The target is a bacterial sigma-70 family RNA polymerase sigma factor.

Target sequence: MLAIVLTQARQAAVSYRCSVEDLVQAGCIGLGEAIEGYDVRRGARFSTVAWTWIRRRIGEEVVRLSGARSRSVMRELSHP

Starting antibody Fv, with each chain numbered sequentially: VH: EVQLVESGGGLVQPGGSLRLSCAASGYTSILAAYHWVRQAPGKGLEWIGGILPVINLRIFSPKFKGRFTISADTSKNTAYLQMNSLRAEDTAVYYCARDNPIIGMAYWGQGTLVTVSS VL: DIQMTQSPSSLSASVGDRVTITCRASSSVYSIFLHWYQQKPGKAPKLLIYSASSLASGVPSRFSGSRSGTDFTLTISSLQPEDFATYYCQQSYDGFTFGQGTKVEIK

Co-folded model of the target and the binder:
């Protein structure tokens, strides 16, 4: 699962011109939330819940880091 | 402006196969996933599965795993739905949608009709 | 899979009425992963509300979303003729399942 964090964070850092370190940290927070919330009794694979959290937290951090710098990034990620 | 165009729908006999395409154009997020969602006549929306192209990760509804396959070609901004062993109950309009990590499925195509009939 | 159950399945209301639609998840869903869509006949769905309570761009302020416990609620404060549609909730926490829909008819 860490590789999924690193791959998404690196690609997003290039695409949105954000610090890769900040995005990796956000993705690791998402992974932690997936671990805390995972319930094998629901039948979902951990990877399903994990990538949802990781992608969400990276996306939020991109918005936070890109706020005043890029209105198009904010529109794409926050509002269509 | 983001646009999604589905194609490949049509009439197919039970047991047959069909491949749907979803061509995306306009600005799209690297973090966005493609989704396939279908709607049988007079029925609700049913999520089939999705793909996050940046990491080539596929997720399926348990109902469709095994019969349907999802893929993407990032160089063409296109996602595909391969449907095998089709049944009459698979008759539906098939939508392609794109999400982003925060707001859900914000972009939808107009759908392509698949009819499975003898 | 998390199942999403909407109520009612259909309703009729007059222009100007307050309309409330409820969506309940079979297991806890974080609000940030709950979304609402509007679909008019012959059209693709349109995102209305994301993350339980945030309005999508261009959506009129008469639409609002909220949560109480395991129940998520979509409210139309003053129903307009163009609000005649079917409404769906959708969770994106564990897969991407939709509720069965609520058809809103205007008298």
């Amino acid at each position: 699962m860490l590789a999924i964090v690193l791959t998404q964070a690196r690609q997003a850092a290039v695409s949105y011109r954000c610090s890769v370190e900040d995005l990796v940290q956000a993705g690791c927070i998402g992974l932690g939330e997936a671990i805390e919330g995972y319930d094998v009794r629901r039948g979902a694979r951990f990877s399903t819940v994990a990538w949802t959290w990781i992608r969400r937290r990276i996306g939020e951090e991109v918005v936070r880091l890109s706020g005043a710098r890029s209105r198009s990034v904010m529109r794409e990620l926050s509002h269509p | 402006e983001v646009q999604l165009v589905e194609s490949g729908g049509g009439l197919v006999q039970p047991g047959g196969s069909l491949r749907l395409s979803c061509a995306a154009s306009g600005y799209t997020s690297i973090l966005a996933a493609y989704h396939w969602v279908r709607q049988a006549p007079g029925k609700g929306l049913e999520w089939i599965g999705g793909i996050l192209p940046v990491i080539n990760l596929r997720i399926f509804s348990p109902k469709f795993k095994g019969r349907f396959t999802i893929s993407a070609d990032t160089s063409k901004n296109t996602a595909y739905l391969q449907m095998n062993s089709l049944r009459a109950e698979d008759t539906a309009v098939y939508y392609c949608a794109r999400d982003n990590p925060i707001i859900g499925m914000a972009y939808w195509g107009q759908g392509t009709l698949v009819t499975v009939s003898s | 899979d998390i199942q999403m159950t909407q109520s009612p399945s259909s309703l009729s209301a007059s222009v100007g009425d307050r309309v409330t639609i409820t969506c309940r998840a079979s297991s806890s869903v974080y609000s940030i992963f709950l979304h609402w869509y509007q679909q008019k006949p012959g059209k693709a769905p349109k995102l209305l509300i994301y993350s339980a309570s945030s309005l999508a761009s261009g959506v009129p302020s008469r639409f609002s979303g909220s949560r109480s416990g395991t129940d998520f609620t979509l409210t139309i404060s003053s129903l307009q003729p163009e609000d005649f549609a079917t409404y769906y909730c959708q969770q994106s926490y564990d897969g991407f399942t939709f509720g069965q829909g609520t058809k809103v008819e205007i008298k």

All structures and binding effects here come from computation, not from measurement.

## Round 1

The swaps are VH P101Q + VL I32F + VL F33L. VH Pro101 rests on target Arg55 and Gly59, while both VL residues lie against target Trp53 and Arg56. Predicted binding is much weaker than for the starting design, which remains the incumbent. The variant has no reliable placement, so the cause cannot be traced.

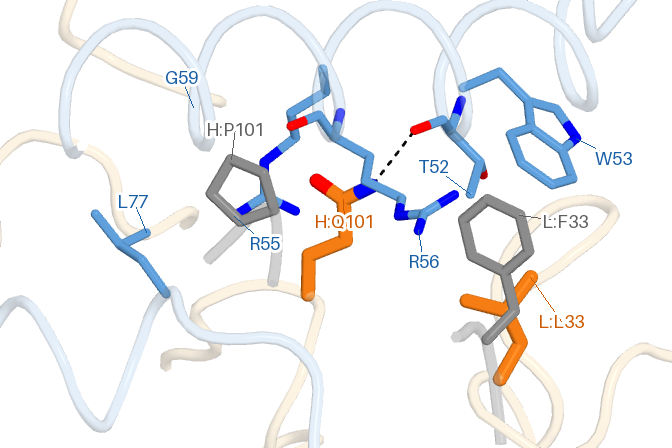
VH P101Q and VL F33L near target Trp53, Arg55 and Arg56, with old side chains gray, new ones orange and target residues blue. In every panel, a dashed line is a polar contact in that particular model; the text goes by what most predictions agree on, which may be fewer bonds.

## Round 2

VH N100D replaces an asparagine that hydrogen-bonds to the backbone of target Glu76 and Leu77. The swap is expected to help and is carried forward. VH Asp100 only grazes target Arg55, but VH Leu31 and Asp99 gain contacts with that arginine. Extra negative charge may suit this basic patch.

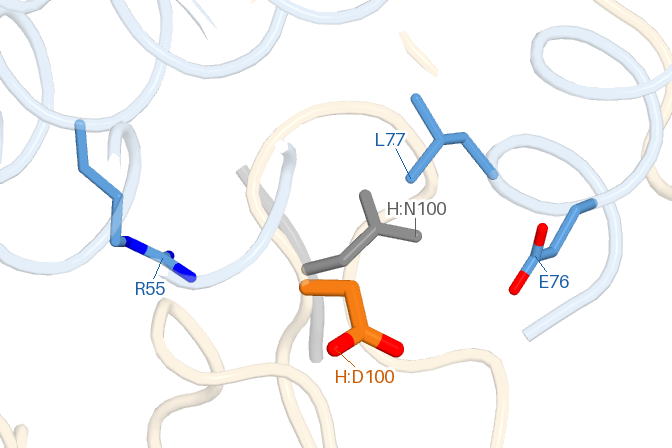
VH N100D with target Arg55, Glu76 and Leu77.

## Round 3

In VH Y27F + VL D94G + VL F96L, VH Tyr27 brushes target Tyr16, VL Asp94 touches target Val49, and VL Phe96 sits against target Trp51 and Thr52. Predicted binding is weaker, and the incumbent stays. Neither VH Phe27 nor VL Leu96 holds a steady contact, and VL Gly94 hardly makes any. Losing the ring beside target Trp51 is one plausible cost.

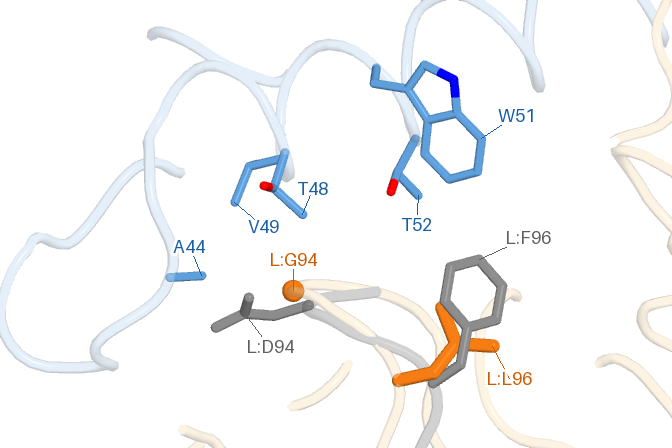
VL D94G + VL F96L with target Ala44, Val49, Trp51 and Thr52.

## Round 4

VH I55L alters a side chain lying against target Ile4 and Thr7. This is predicted to impair binding and is dropped. The leucine keeps those partners and adds target Gln8, while VH Ala33 loses target Trp51 and VH Asp99 loses its backbone hydrogen bond to target Arg55. These indirect losses may outweigh the gain.

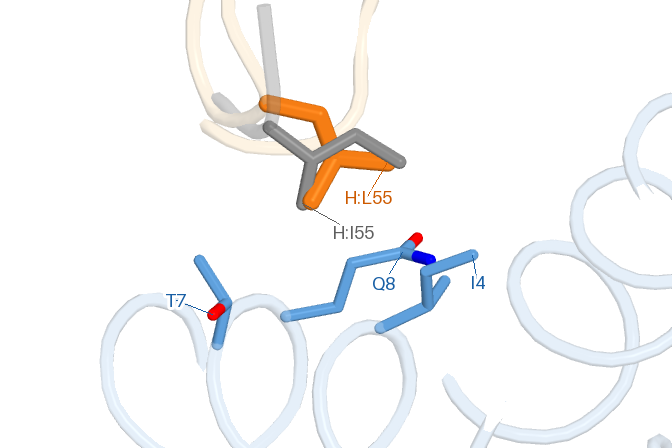
VH I55L with target Ile4, Thr7 and Gln8.

## Round 5

Next comes VH S29F + VH L52D + VH I55L. VH Ser29 hydrogen-bonds to target Tyr16, VH Leu52 leans on target Trp51 and Arg55, and VH Ile55 meets target Ile4 and Thr7. Predicted binding is stronger, making this the incumbent.

VH Phe29 lies against target Tyr16 and Leu77, and VH Leu55 again adds target Gln8. VH Asp52 stays against target Trp51 and hydrogen-bonds to both it and Gln8. A carboxylate can accept bonds from indole and amide groups, which leucine cannot. Since I55L alone is predicted to hurt, the gain probably involves one or both of the other swaps.

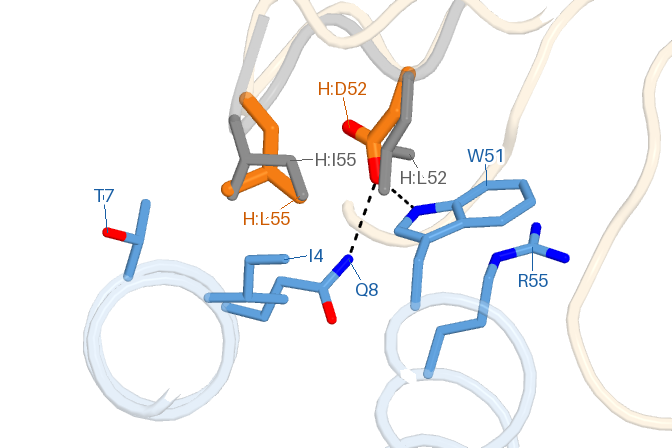
VH L52D + VH I55L with target Ile4, Thr7, Gln8, Trp51 and Arg55.

## Round 6

The swaps are VH L57M + VL I32G + VL Y93H. VH Leu57 touches target Trp51. VL Ile32 contacts target Trp53 and Arg56, and VL Tyr93 contacts target Val49, Thr52 and Trp53. The set is predicted to improve binding, and all three are kept.

VH Met57 extends to target Ser47 as well as Trp51. VL Gly32 retains the backbone hydrogen bond to target Arg56, VL His93 makes only glancing contact, and VL Asp1 and Ile2 now engage target Arg42. Smaller VL side chains may let the chain settle differently, though no swap is tested alone.

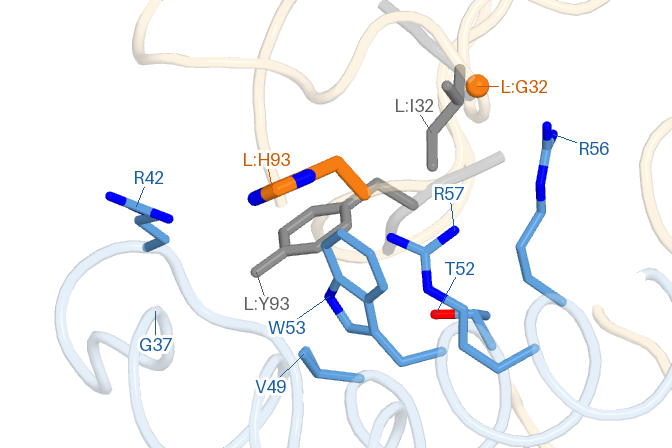
VL Y93H + VL I32G with target Arg42, Val49, Trp53 and Arg56.

## Round 7

VH D52L restores leucine where the aspartate hydrogen-bonds to target Gln8 and Trp51. Predicted binding is far weaker, so the aspartate stays. The leucine touches target Trp51 and Arg55 but cannot make those bonds, and VL Asp94 also loses target Ala44. This single swap suggests that polar pairing matters more here than hydrophobic contact.

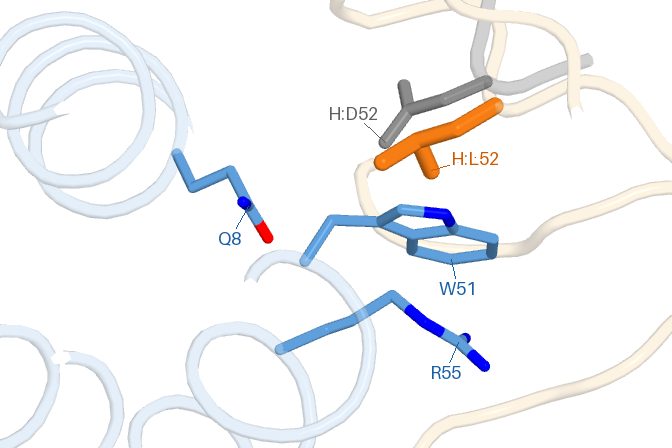
VH D52L with target Gln8, Trp51 and Arg55.

## Round 8

In VH P101N + VL S51G + VL A56V, VH Pro101 rests on target Arg55, VL Ser51 hydrogen-bonds to target Arg56, and VL Ala56 has no steady partner. The combination is expected to hurt considerably and is discarded. VH Asn101 bonds to the backbone of target Arg55, VL Gly51 loses contact, and VL Val56 skims target Ser78. Losing the serine hydroxyl or the proline's rigidity could be responsible.

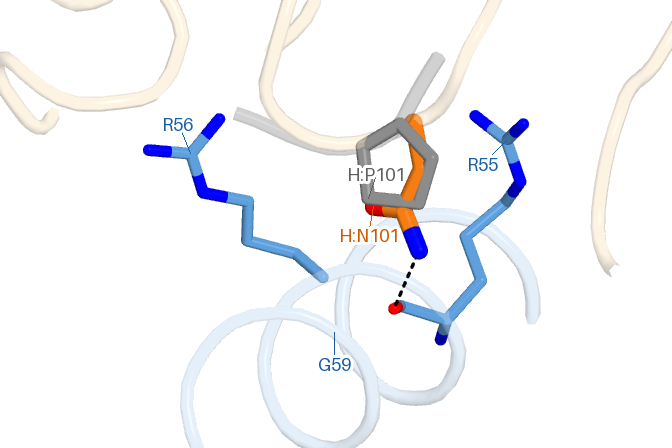
VH P101N with target Arg55, Arg56 and Gly59.

## Round 9

VL F33Y + VL S57Y + VL G95Y introduces three tyrosines. VL Phe33 nestles against target Thr52, Trp53 and Arg56, VL Ser57 has no steady contact, and VL Gly95 grazes target Ala44. These are predicted to be very harmful, and none is kept.

VL Tyr33 keeps the same partners, VL Tyr57 reaches target His79, and VL Tyr95 covers target Ala44 and Thr48. However, VL Asp94 loses target Ala44, and VL Tyr30 loses its bond to target Arg57. The added bulk may displace useful neighbors.

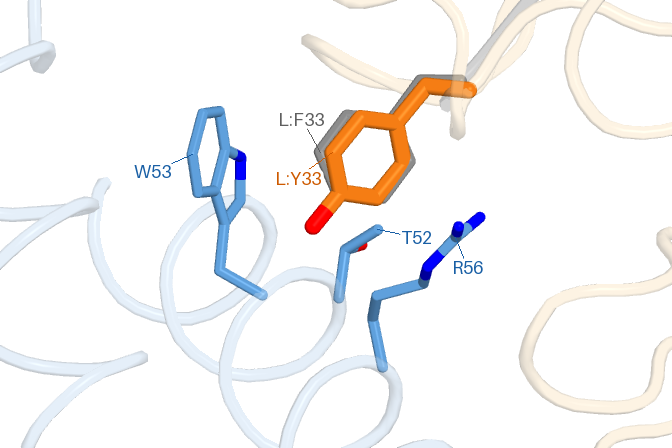
VL F33Y with target Thr52, Trp53 and Arg56.

## Round 10

The swaps are VH L55N + VH M57Q + VH P101Y. VH Leu55 lies along target Ile4, Thr7 and Gln8, VH Met57 along target Ser47 and Trp51, and VH Pro101 on target Arg55. Predicted binding is much weaker, leaving the incumbent in place.

The antibody shifts on the target. VH Tyr101 hydrogen-bonds to target Gln8 and Gln11, while VH Asn55 keeps only target Thr7 and VH Gln57 moves to target Ile4. The large ring may force the shift, and the amides probably replace nonpolar contact poorly.

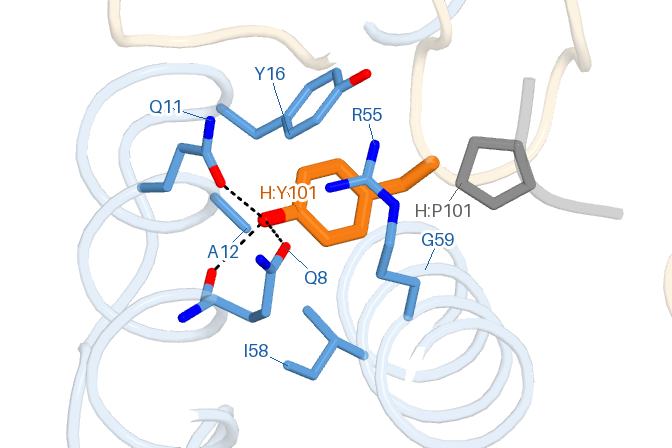
VH P101Y with target Gln8, Gln11, Arg55 and Ile58.

## Round 11

In VH A33Y + VH D100Y + VL D94L, VH Ala33 abuts target Trp51 and VH Asp100 brushes target Arg55. VL Asp94 touches target Arg42 and bonds to the backbone of target Ala44. The set is predicted to impair binding severely and is dropped. No dependable complex emerges, so crowding at target Trp51 and lost negative charge are only guesses.

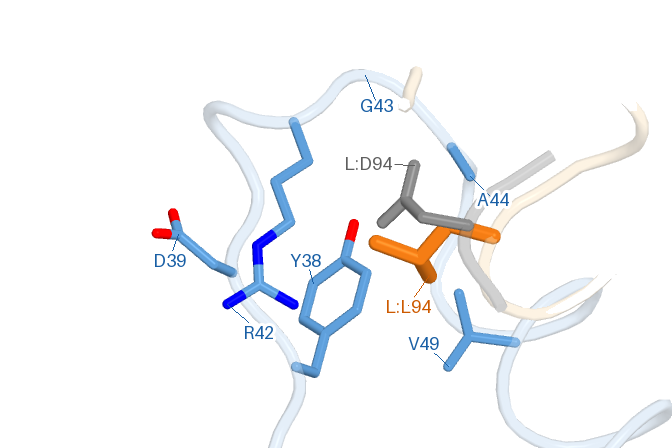
VL D94L, laid onto the earlier design's pose, with target Arg42, Gly43 and Ala44.

## Round 12

Next is VH F29S + VH I30V + VL A56Q. VH Phe29 touches target Tyr16, VH Ile30 spans target Gln11, Ala12, Ser15 and Tyr16, and VL Ala56 has no steady partner. Predicted binding is about the same, and the incumbent stays. VH Ser29 hydrogen-bonds to target Tyr16, VH Val30 keeps its partners except Tyr16, and VL Gln56 finds none. The ring at VH 29 therefore seems dispensable.

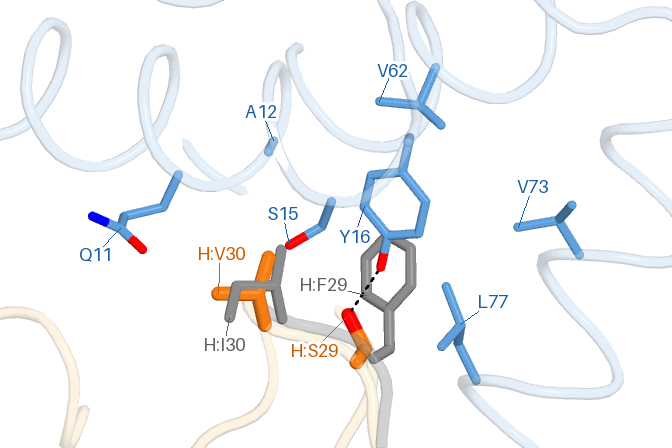
VH I30V + VH F29S with target Gln11, Ala12, Ser15 and Tyr16.

## Round 13

VH R98L replaces an arginine with no lasting target contact. It is predicted to be harmless but no real gain, so it is not adopted. The leucine just reaches target Met74. VH Asp100 gains a bond to target Ser72 while VH Phe29 loses target Tyr16, and such shifts may roughly cancel.

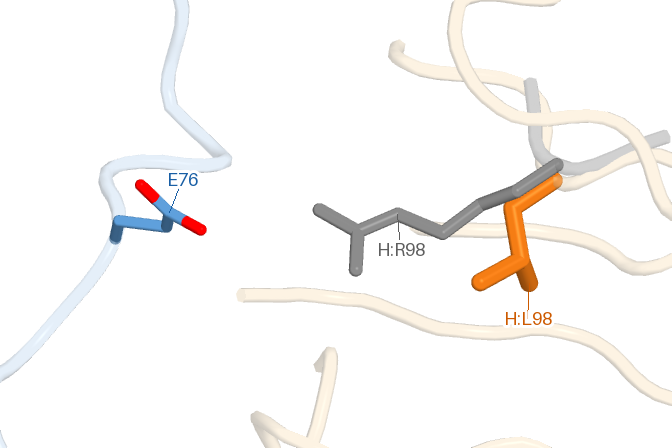
VH R98L with target Glu76.

## Round 14

The swaps are VH A33D + VL Y30N + VL S57N. VH Ala33 abuts target Trp51, and VL Ser57 has no steady contact. VL Tyr30 lies against target Trp53 and Arg56 and hydrogen-bonds to Arg57. The trio is expected to hurt badly and is set aside. Its binding position is too uncertain to interpret, though burying a charge or removing the tyrosine ring could be costly.

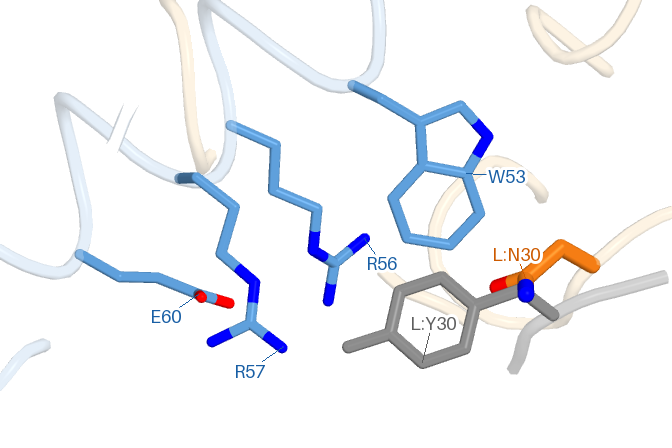
VL Y30N with target Trp53, Arg56, Arg57 and Glu60.

## Round 15

VH F29S + VH I30V + VH D52L combines earlier swaps. VH Phe29 and Ile30 both touch target Tyr16, and VH Asp52 bonds to target Gln8 and Trp51. Predicted binding is weaker, and the incumbent stands. VH Ser29 bonds to target Tyr16 and Glu76, VH Val30 stays on that helix, and VH Leu52 again lacks the aspartate's bonds. Rounds 7 and 12 point to D52L as the likely cause, although the loss is smaller than with D52L alone.

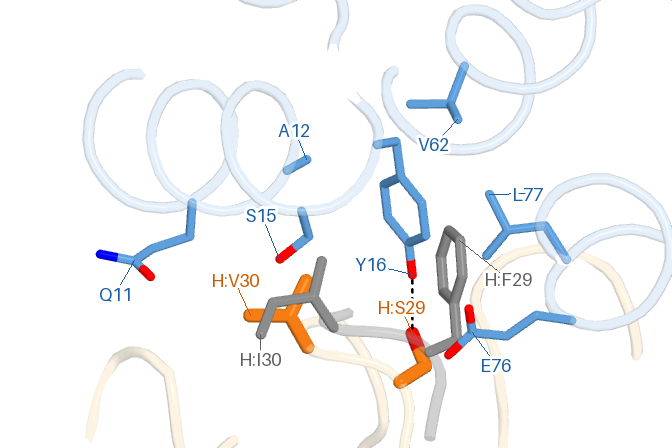
VH I30V + VH F29S with target Gln11, Ser15, Tyr16 and Glu76.

## Round 16

In VH I102L + VL Y30T + VL G32T, VH Ile102 sits against target Arg56 and Glu60. VL Tyr30 engages target Trp53, Arg56 and Arg57, and the VL Gly32 backbone bonds to target Arg56. Predicted binding is far weaker, so none is kept. VL Thr32 contacts and bonds to target Arg56, but VH Leu102 trades that arginine for target Gly59, and VL Thr30 only skims target Trp53. The missing tyrosine ring is a plausible contributor.

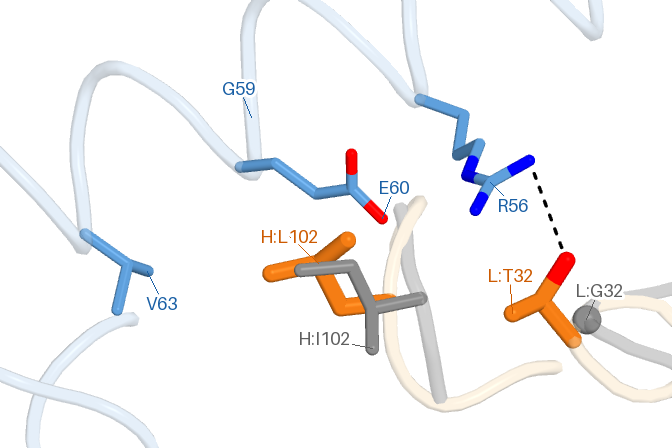
VH I102L + VL G32T with target Arg56, Gly59 and Glu60.

## What this target favors

The best design is the round 6 incumbent, with much stronger predicted binding than the start. It carries VH S29F + L52D + L55's parent swap I55L + L57M + N100D and VL I32G + Y93H.

Final sequence: VH: EVQLVESGGGLVQPGGSLRLSCAASGYTFILAAYHWVRQAPGKGLEWIGGIDPVLNMRIFSPKFKGRFTISADTSKNTAYLQMNSLRAEDTAVYYCARDDPIIGMAYWGQGTLVTVSS VL: DIQMTQSPSSLSASVGDRVTITCRASSSVYSGFLHWYQQKPGKAPKLLIYSASSLASGVPSRFSGSRSGTDFTLTISSLQPEDFATYYCQQSHDGFTFGQGTKVEIK

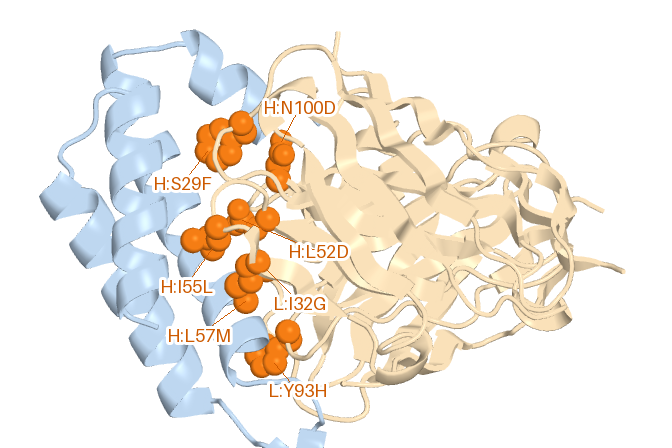
The final complex, with the target pale blue, the binder pale orange and changed side chains as orange spheres.

The interface centers on the target helix bearing Trp51, Trp53, Arg55 and Arg56. Single swaps give the clearest lessons: the predictions favor aspartate over leucine at VH 52, bonding to target Gln8 and Trp51, and aspartate over asparagine at VH 100, near target Arg55. That arginine also forms a salt bridge with VH Asp99.

Combined swaps give less certain guidance. The predictions favor keeping aromatic rings at VL 30, 33 and 96 against the target tryptophans, alanine at VH 33, proline at VH 101, and nonpolar side chains at VH 55, 57 and 102. They also favor small residues at VL 32 and 95, and the hydrogen bonds of VL Ser51 to target Arg56 and VL Asp94 to target Ala44. VH 29, 30 and 98 appear more tolerant.

The predictions argue against giving up these polar pairings or rings, and against adding bulk just to reach more of the target: variants with new tyrosines have much weaker predicted binding even when they gain contacts.